The target was a galectin from the minke whale, Balaenoptera acutorostrata, and the binder was a nanobody. The site lay across several of the galectin's strands, including its C-terminal one, and an adjoining loop.

Target sequence: MQLPSLPVRGPGSSNCPSCMNVPYKTSLPDGFEVGTVMLVLGIVPRGADRFYINLLCSDDPGSETVLHFNPRLDESTVVFNTLKCGEWGPEERGLGIPFQRGQKFHLLLVASKRGFKVVIEDSEYHHFLYRLPPERACVVEVGGDVQLELVEIF

Starting nanobody: QVQLVESGGGLVQAGGSLRLSCAVSGRTDSIKVVGWFRQAPGKEREFVATILWSLGTTLYADSVKGRFTISRDTAKNMVFLQMNSLKIEDTALYYCAVIPVDSRGSVLNPRGYDYWGQGTQVTVSS

The predicted pose of the binder on its target:
């Protein structure tokens, strides 16, 4: 039996028939430049531990990561980081956890002048200052324990 | 292919309110984003507020957050900007603008918008 190398399945299996495939990937030929907004409408599954949004410099394994946005329900926090030259920088942790298992969320990721602003349910949660230029982020990936209803990039 | 007409500008005292309207016509089935920008004399056009058409999600410039409210009527293809607690520094020519569904615009930058109205003047006096 051949195991699939990269199966794409939504978190919580098949009980979200209109949800997008996870992991979700898309290319940004001009990068996630200042002024870009990503809208994510999703659901945190009841059994969720962690999910992530990565802004990647390439689709290659080991790619530098301009932003690693990592809600951790199992740690009740969100971890922000950058992967640069094969090394993770210092973690930033936001105040509290703006996600709940079994609930929908409405998230905006905004490339502002000095950093990424994360807005959840119309409230700014965290502002992560740029450690790499945002225009280098040419691949967006969303994965882990999350169901995605909508991802739009503006 | 998309036309925009702003209205509702005028002269108002500081602390007062105005409501701007933007009528969008033509290829209205292709609206992705509607934004409001403003340009004061001698300054570059700057972002004020935007509405992402699919879900009605809004974003605001920090300088207007809490004072301005963007809203829409999808049936009439109208967008509104309710401006409260107006300040002298809000004096500017206000434009509405559209990013169509087939464009890779940038929501916060004027260069990301394909279609623009002619503008409506807002003047705030002390």
């Amino acid at each position: 039996m051949q195991l699939p190398s990269l199966p794409v399945r939504g978190p919580g299996s098949s009980n979200c028939p209109s949800c997008m495939n996870v992991p979700y990937k898309t290319s940004l030929p001009d990068g996630f430049e200042v002024g870009t907004v990503m809208l994510v409408l999703g659901i945190v599954p009841r059994g969720a531990d962690r999910f992530y949004i990565n802004l990647l410099c390439s689709d290659d394994p080991g790619s530098e990561t301009v932003l690693h946005f990592n809600p951790r329900l199992d740690e009740s926090t969100v971890v922000f980081n950058t992967l640069k030259c094969g090394e993770w920088g210092p973690e930033e942790r936001g105040l509290g956890i703006p996600f709940q298992r079994g609930q929908k969320f409405h998230l905006l990721l905004v490339a502002s002048k000095r950093g990424f602003k994360v807005v959840i349910e119309d409230s700014e949660y965290h502002h992560f200052l740029y450690r790499l230029p945002p225009e280098r982020a040419c691949v967006v990936e969303v994965g882990g324990d999350v169901q995605l209803e909508l991802v739009e990039i503006f | 292919q998309v036309q925009l007409v702003e209205s509702g500008g005028g002269l108002v005292q500081a602390g007062g309110s105005l409501r701007l309207s933007c009528a969008v016509s033509g290829r209205t089935d292709s609206i992705k984003v509607v934004g409001w920008f403003r340009q004061a004399p001698g300054k570059e056009r700057e972002f004020v507020a935007t509405i992402l058409w699919s879900l009605g999600t809004t974003l605001y410039a920090d300088s207007v957050k809490g004072r301005f409210t963007i809203s829409r009527d999808t049936a009439k293809n109208m967008v509104f900007l309710q401006m409260n607690s107006l300040k002298i520094e809000d004096t500017a020519l206000y434009y509405c603008a559209v990013i169509p569904v087939d464009s890779r615009g940038s929501v916060l930058n004027p260069r990301g918008y394909d279609y623009w109205g002619q503008g409506t003047q807002v003047t705030v006096s002390s």

Numbering is sequential along each chain and follows no antibody scheme. Every structure and outcome here came from computation, and no binding was measured.

At the start, the target's last residue, Phe154, lay against binder Lys32 and Val33 in CDR1, Leu52 in CDR2 and Val107 in CDR3. CDR2 also covered target Val37 and Leu108, while the CDR3 backbone hydrogen-bonded to target Gly35. Binder Asp62 and Arg111 formed salt bridges with target Lys117 and Glu33, respectively. Each mutant was made from the best design so far, the incumbent, and compared with it.

## Thr57Val

In CDR2, Thr57 hydrogen-bonded to target His106 and lay against both it and target Leu108. With valine there, computed binding went up, and the mutant became the incumbent. Valine kept the packing without the hydrogen bond, suggesting that the hydroxyl was dispensable. Elsewhere, binder Leu55, Leu59 and Lys65 gained contacts with target Leu41, Val110 and Glu124, respectively, although CDR3 lost its backbone bonds to target Gly35.

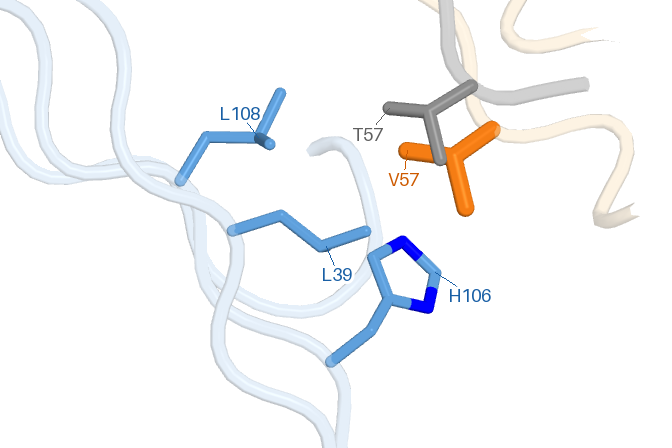
Thr57Val, with the old side chain in gray, the new one in orange, and target Leu39, His106 and Leu108 in blue. Here and below, any dashes link polar atoms that lie close in one sampled model; the text goes by what most predictions agree on, which may be fewer bonds.

## Ser106Tyr

Ser106 in CDR3, which only brushed target Gly35 and Phe154, was changed to tyrosine. Computed binding went down sharply. The nanobody could no longer be placed reliably, perhaps because a rigid aromatic ring found no room so near the target backbone.

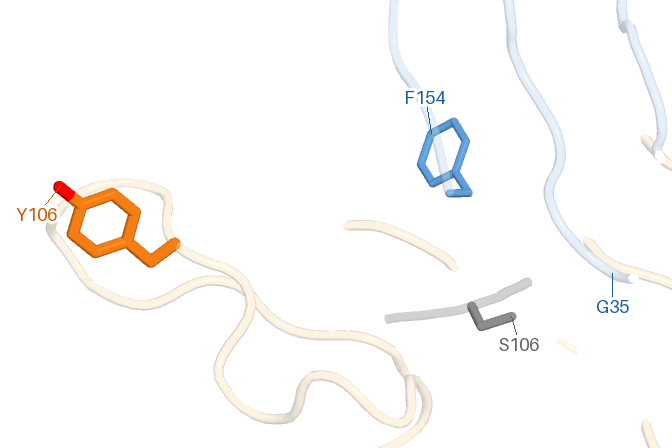
Ser106Tyr laid onto the earlier pose, beside target Gly35 and Phe154.

## Leu59Trp

Tryptophan replaced Leu59, a CDR2 residue resting on target Val110. The edit sent computed binding far down, and no dependable arrangement of the complex emerged. This hydrophobic patch probably had space for leucine but not for an indole.

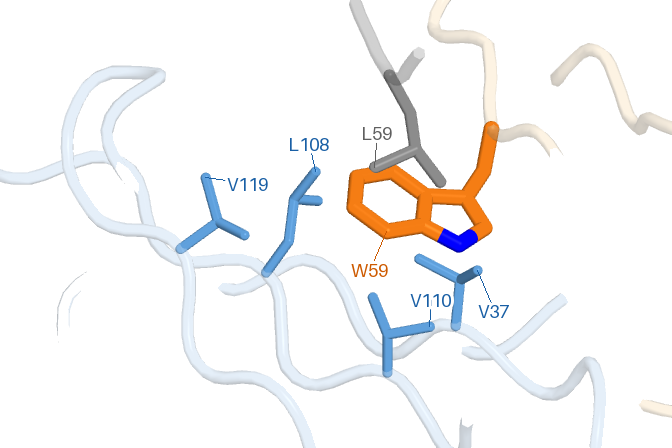
Leu59Trp with target Val37, Leu108, Val110 and Val119.

## Arg104Met

Arg104 in CDR3 made only glancing contact with target Pro29. When it became methionine, computed binding went down a long way. Methionine found no consistent partner, and the loss of so slight a contact does not explain the size of the drop.

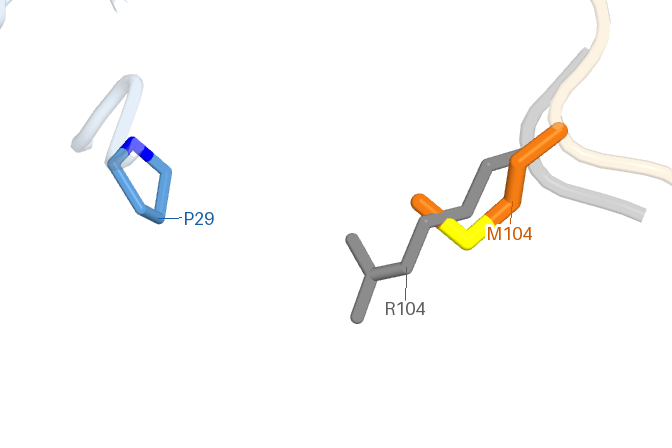
Arg104Met near target Pro29.

## Val107Ala

Val107 in CDR3, which lay against target Phe154, was shortened to alanine. Computed binding went up greatly, making this mutant the incumbent. Alanine still touched Phe154, and its backbone now hydrogen-bonded to those of target Gly35 and Phe154. Binder Lys32 and Arg104 also gained bonds to the target backbone, while the contacts acquired earlier by Leu55 and Lys65 lapsed. The smaller side chain probably let the loop settle close enough to pair main chain with main chain.

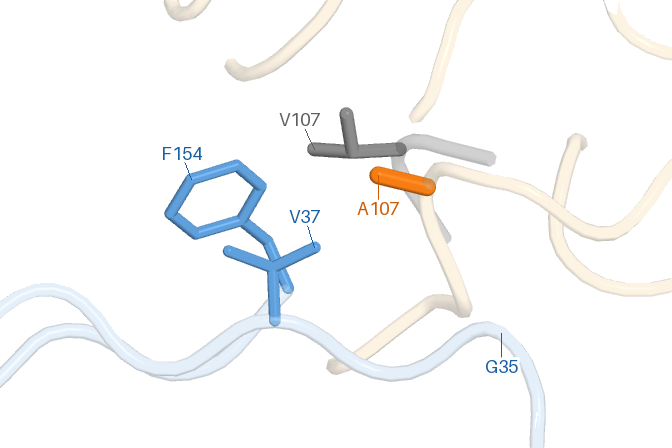
Val107Ala with target Gly35, Val37 and Phe154.

## Arg104Ser

Binder Arg104 now bonded to the backbone of target Gly31 and leaned on target Ile153. Exchanging it for serine left computed binding about level, and the incumbent stayed. Serine merely grazed target Asp30, but the nanobody shifted and gained packing on target Val37, Glu152 and Phe154, which may have compensated.

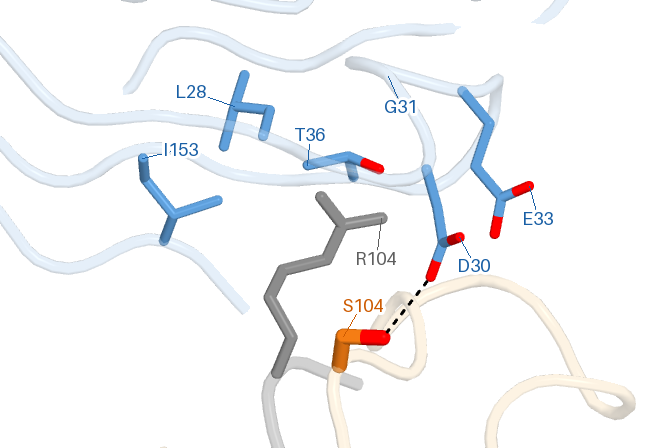
Arg104Ser with target residues including Asp30, Gly31 and Ile153.

## Leu55Ser

Leu55 in CDR2 skimmed target Leu39, Leu41 and Leu150. With serine in its place, computed binding went down. Serine retained only a faint contact with Leu39, and binder Leu59 came off target Val37 and Leu108. Even loose hydrophobic cover here may have helped to seat CDR2.

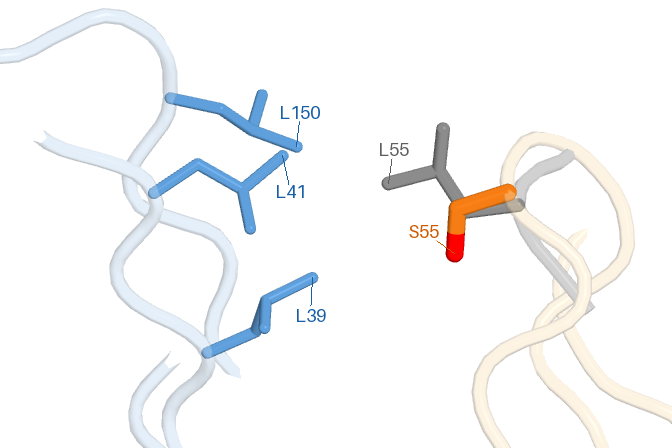
Leu55Ser beside target Leu39, Leu41 and Leu150.

## Leu59Met, Arg104Ile and Ser106Glu

This mutant changed binder Leu59, which covered target Val37, Leu108 and Val110; Arg104, which held target Gly31 and Ile153; and Ser106, which bonded to the backbone of target Gly35 and Thr36. Computed binding went down steeply. There was no trustworthy placement from which to read contacts. Glutamate near target Glu33 might have been repelled, but the three edits cannot be separated.

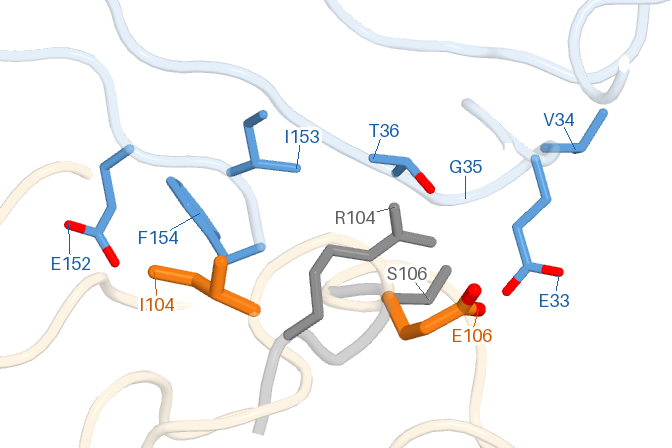
Arg104Ile and Ser106Glu laid onto the earlier pose, near target Glu33 to Thr36 and Glu152 to Phe154.

## Thr58Ile

Thr58 in CDR2, just within reach of target Leu108, became isoleucine. Computed binding hardly moved, and the edit was not kept. Isoleucine made no lasting contact with the target, so this side chain seemed peripheral to the interface.

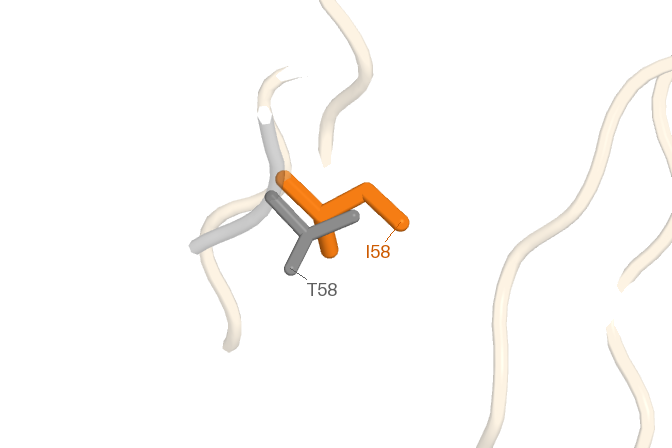
Thr58Ile, with no target residue close enough to be drawn.

## Leu52Lys

Lysine replaced Leu52, the CDR2 residue flanking target Phe154. Computed binding went down heavily. Lysine still touched Phe154 and formed a salt bridge with target Glu152, but binder Lys32 lost its own bridge to that glutamate and its bond to the backbone of target Ile153. The new charge apparently displaced a better-placed partner.

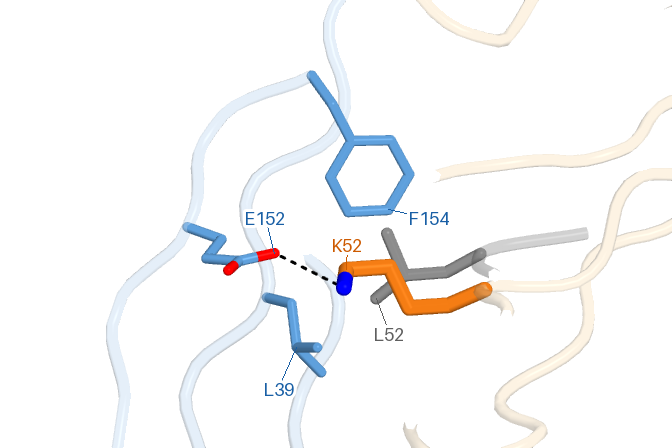
Leu52Lys with target Leu39, Glu152 and Phe154.

## Ser106Leu

Binder Ser106, hydrogen-bonded to the backbone of target Gly35 and Thr36, was changed to leucine. There was little change in computed binding, so serine stayed. Leucine lay along target Glu33, Gly35 and Thr36, and binder Arg111 bridged to Glu33, while Lys32 lost its polar contacts. Gains and losses seemed to cancel.

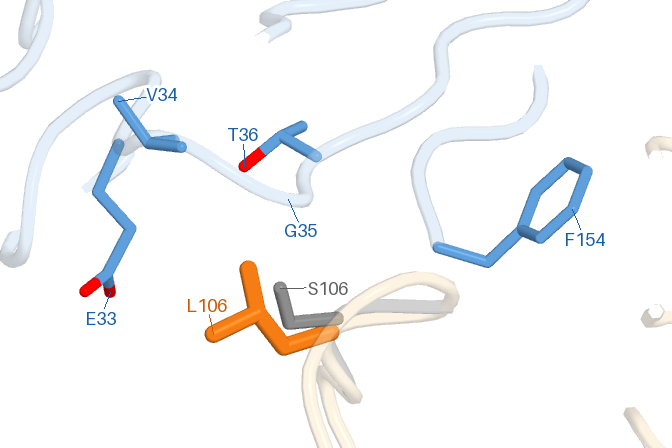
Ser106Leu beside target Glu33, Gly35, Thr36 and Phe154.

## Ala107Phe

Binder Ala107 touched target Phe154 and paired with the backbone there and at target Gly35. Phenylalanine in this position drove computed binding far down. The ring reached target Val37 and Phe154, but the backbone bonds disappeared. As with valine, extra bulk probably propped the loop away from the target.

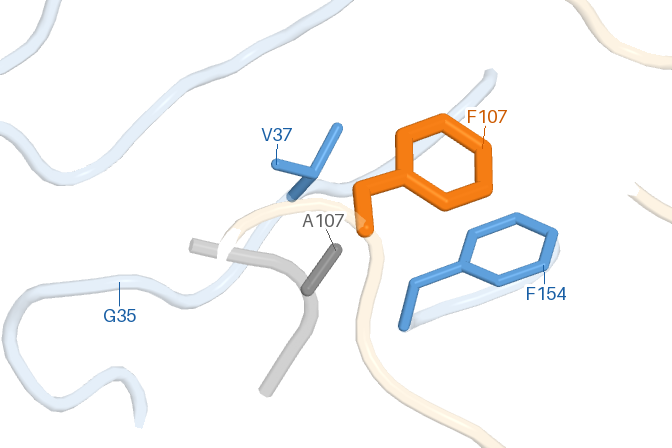
Ala107Phe with target Gly35, Val37 and Phe154.

## Gly105Ile

Gly105 in CDR3 had only a marginal contact with target Phe154. Computed binding went down when it became isoleucine. The new side chain packed against target Ile153 and Phe154, but binder Arg104 and Ser106 lost their bonds to target Gly31 and Gly35, respectively. A branched residue may have bent the loop at its neighbours' expense.

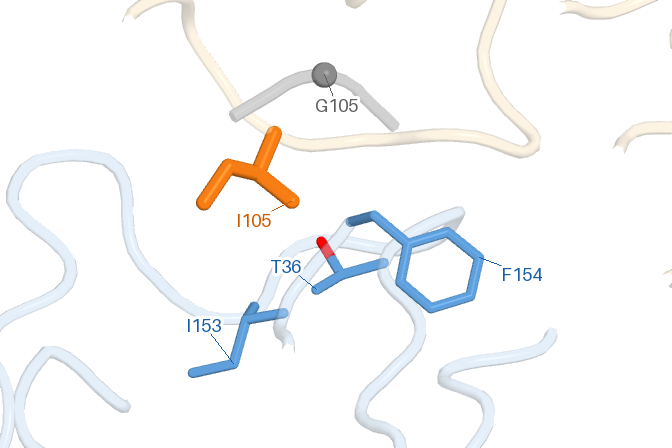
Gly105Ile with target Thr36, Ile153 and Phe154.

## Leu59Lys, Arg104Phe and Asn109Pro

Before these edits, binder Leu59 sat on the target's hydrophobic patch, Arg104 engaged target Gly31 and Ile153, and Asn109 in CDR3 brushed target Val34 and Gly35. Together they took computed binding down by a wide margin. The nanobody docked differently, with Lys59 bridging to target Glu152, Phe104 on target Ile43, Lys104 and Glu149, and Pro109 without a regular partner. The cost of burying a lysine could have prompted the move, though that edit was not tested alone.

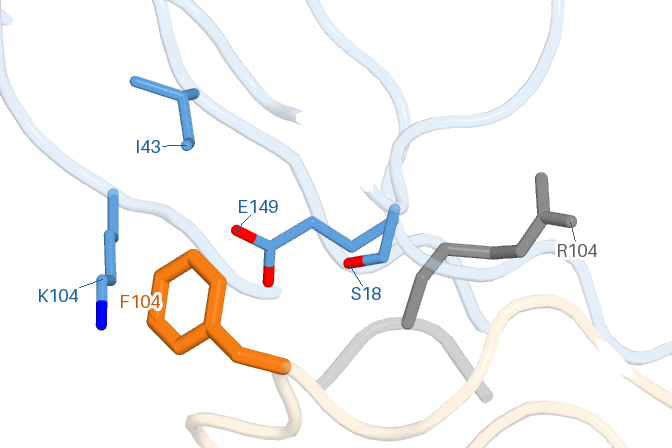
Arg104Phe, with the old binder laid onto the new pose, near target Ser18, Ile43, Lys104 and Glu149.

## Val57Phe, Ala107Trp and Leu108Phe

Aromatic residues replaced binder Val57, which touched target Leu108, and CDR3's Ala107 and Leu108, both paired with the backbone of target Gly35. Computed binding went down severely. All three rings found packing, Phe57 on target Leu39, Leu41 and His106, but both CDR3 positions lost their backbone bonds. The resemblance to Ala107Phe makes tryptophan a plausible cause without excluding the others.

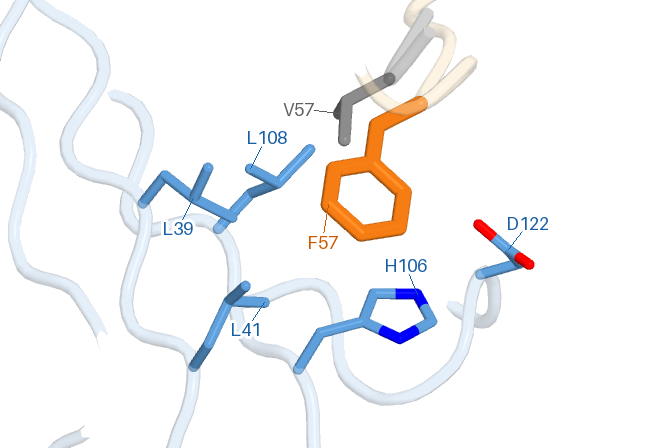
Val57Phe with target Leu39, Leu41, His106, Leu108 and Asp122.

## Ser106Ile

Isoleucine replaced binder Ser106, the partner of target Gly35 and Thr36. Computed binding held roughly steady, and the incumbent remained. Isoleucine rested on target Glu33 and Gly35, and binder Arg111 bridged to Glu33, but Ala107 lost its bond to Gly35. As with leucine, packing seemed an even trade for hydrogen bonding.

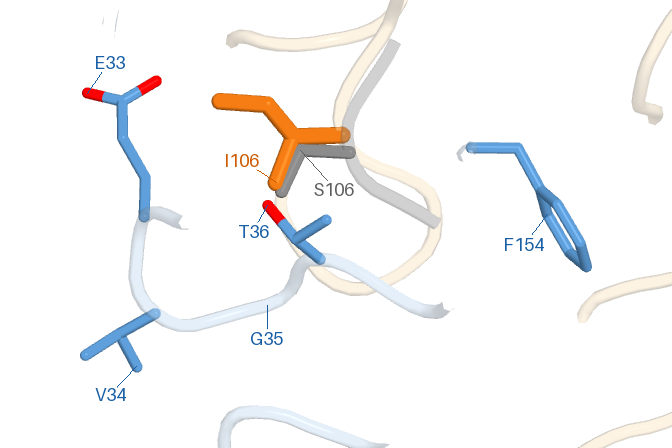
Ser106Ile beside target Glu33, Gly35, Thr36 and Phe154.

## Gly105Pro, Ser106Gly and Gly112Arg

These edits all fell in CDR3, where Gly105 grazed target Phe154, Ser106 bonded to target Gly35 and Thr36, and Gly112 had no consistent contact. Computed binding went up, and the mutant took over as incumbent. Pro105 packed against target Thr36, Ile153 and Phe154, Gly106 paired with the backbone of Phe154, and Arg112 formed a salt bridge with target Glu33. Proline followed by glycine may have allowed a turn that isoleucine followed by serine could not, but the new charge could equally have contributed.

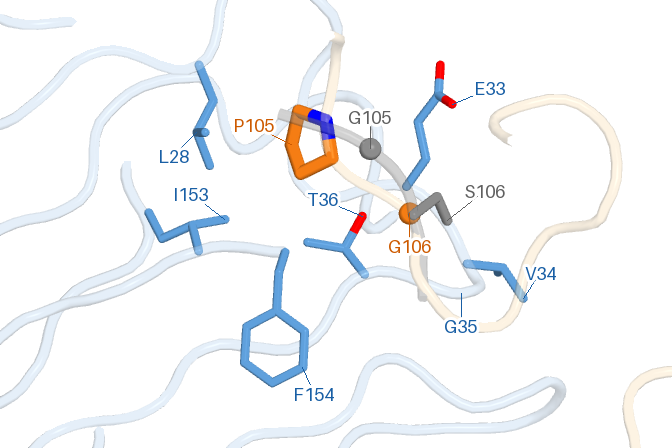
Gly105Pro and Ser106Gly with target residues including Thr36, Ile153 and Phe154.

## Leu59Phe, Ala107Asn and Arg112Asp

Binder Leu59 now touched target Val37, Leu108 and Phe154, Ala107 paired with target Gly35 and Phe154, and Arg112 bridged to target Glu33. With all three edited, computed binding went far down. The nanobody had no reliable position on the target. Crowding at 59 and 107 and repulsion between Asp112 and Glu33 are all plausible, but their effects cannot be disentangled.

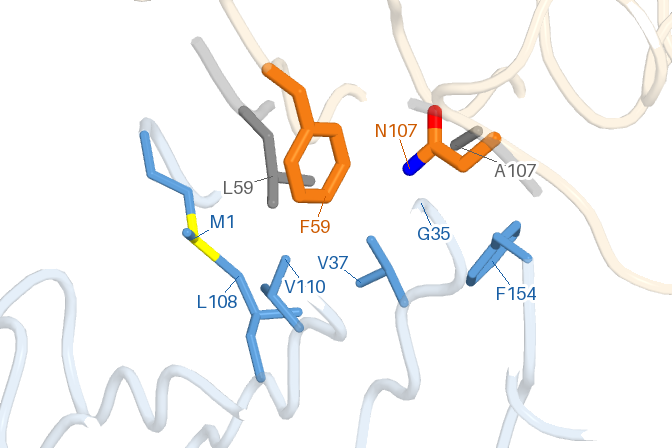
Leu59Phe and Ala107Asn with target Gly35, Val37, Leu108, Val110 and Phe154.

## The resulting nanobody

The best design carried Thr57Val, Gly105Pro, Ser106Gly, Val107Ala and Gly112Arg. Its computed binding had gone up greatly from the start, and its interface was predicted with confidence.

Final nanobody: QVQLVESGGGLVQAGGSLRLSCAVSGRTDSIKVVGWFRQAPGKEREFVATILWSLGVTLYADSVKGRFTISRDTAKNMVFLQMNSLKIEDTALYYCAVIPVDSRPGALNPRRYDYWGQGTQVTVSS

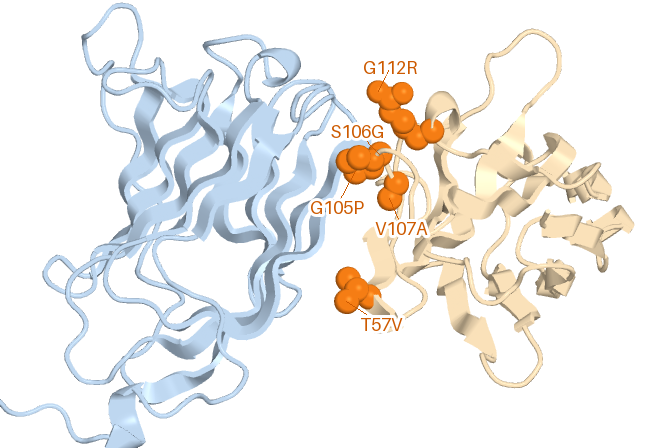
The whole final complex, with the target in pale blue, the binder in pale orange and the side chains that differ from the start as orange spheres.

## What this target wants

The predictions favored a binder that enclosed target Phe154 and laid its CDR3 backbone against that residue and target Gly35. Binder positions 106 to 108 made those hydrogen bonds, and the clearest preference was for a small side chain at 107, where alanine far outdid valine and phenylalanine. Binder Val33 and Leu52 supplied nonpolar walls around Phe154, with Lys32 also engaging target Glu152 and Ile153.

On the neighbouring strands, the predictions favored moderate aliphatic side chains in CDR2: leucine at 55 and 59, and valine at 57. Pro105, Gly106 and Arg112 were favored as a set. Around the rim, binder Asp62, Arg104 and Arg112 met opposite charges on target Lys117, Asp30 and Glu33, although serine could stand in at 104 once Ala107 was present.

The edits to avoid, by these predictions, were tryptophan at binder position 59, tyrosine at 106 and bulk at 107, along with lysine at 52, serine at 55, methionine at 104 and isoleucine at 105. Added packing generally did not raise computed binding when it cost the hydrogen bonds that Ala107 and its neighbours made to the target's backbone.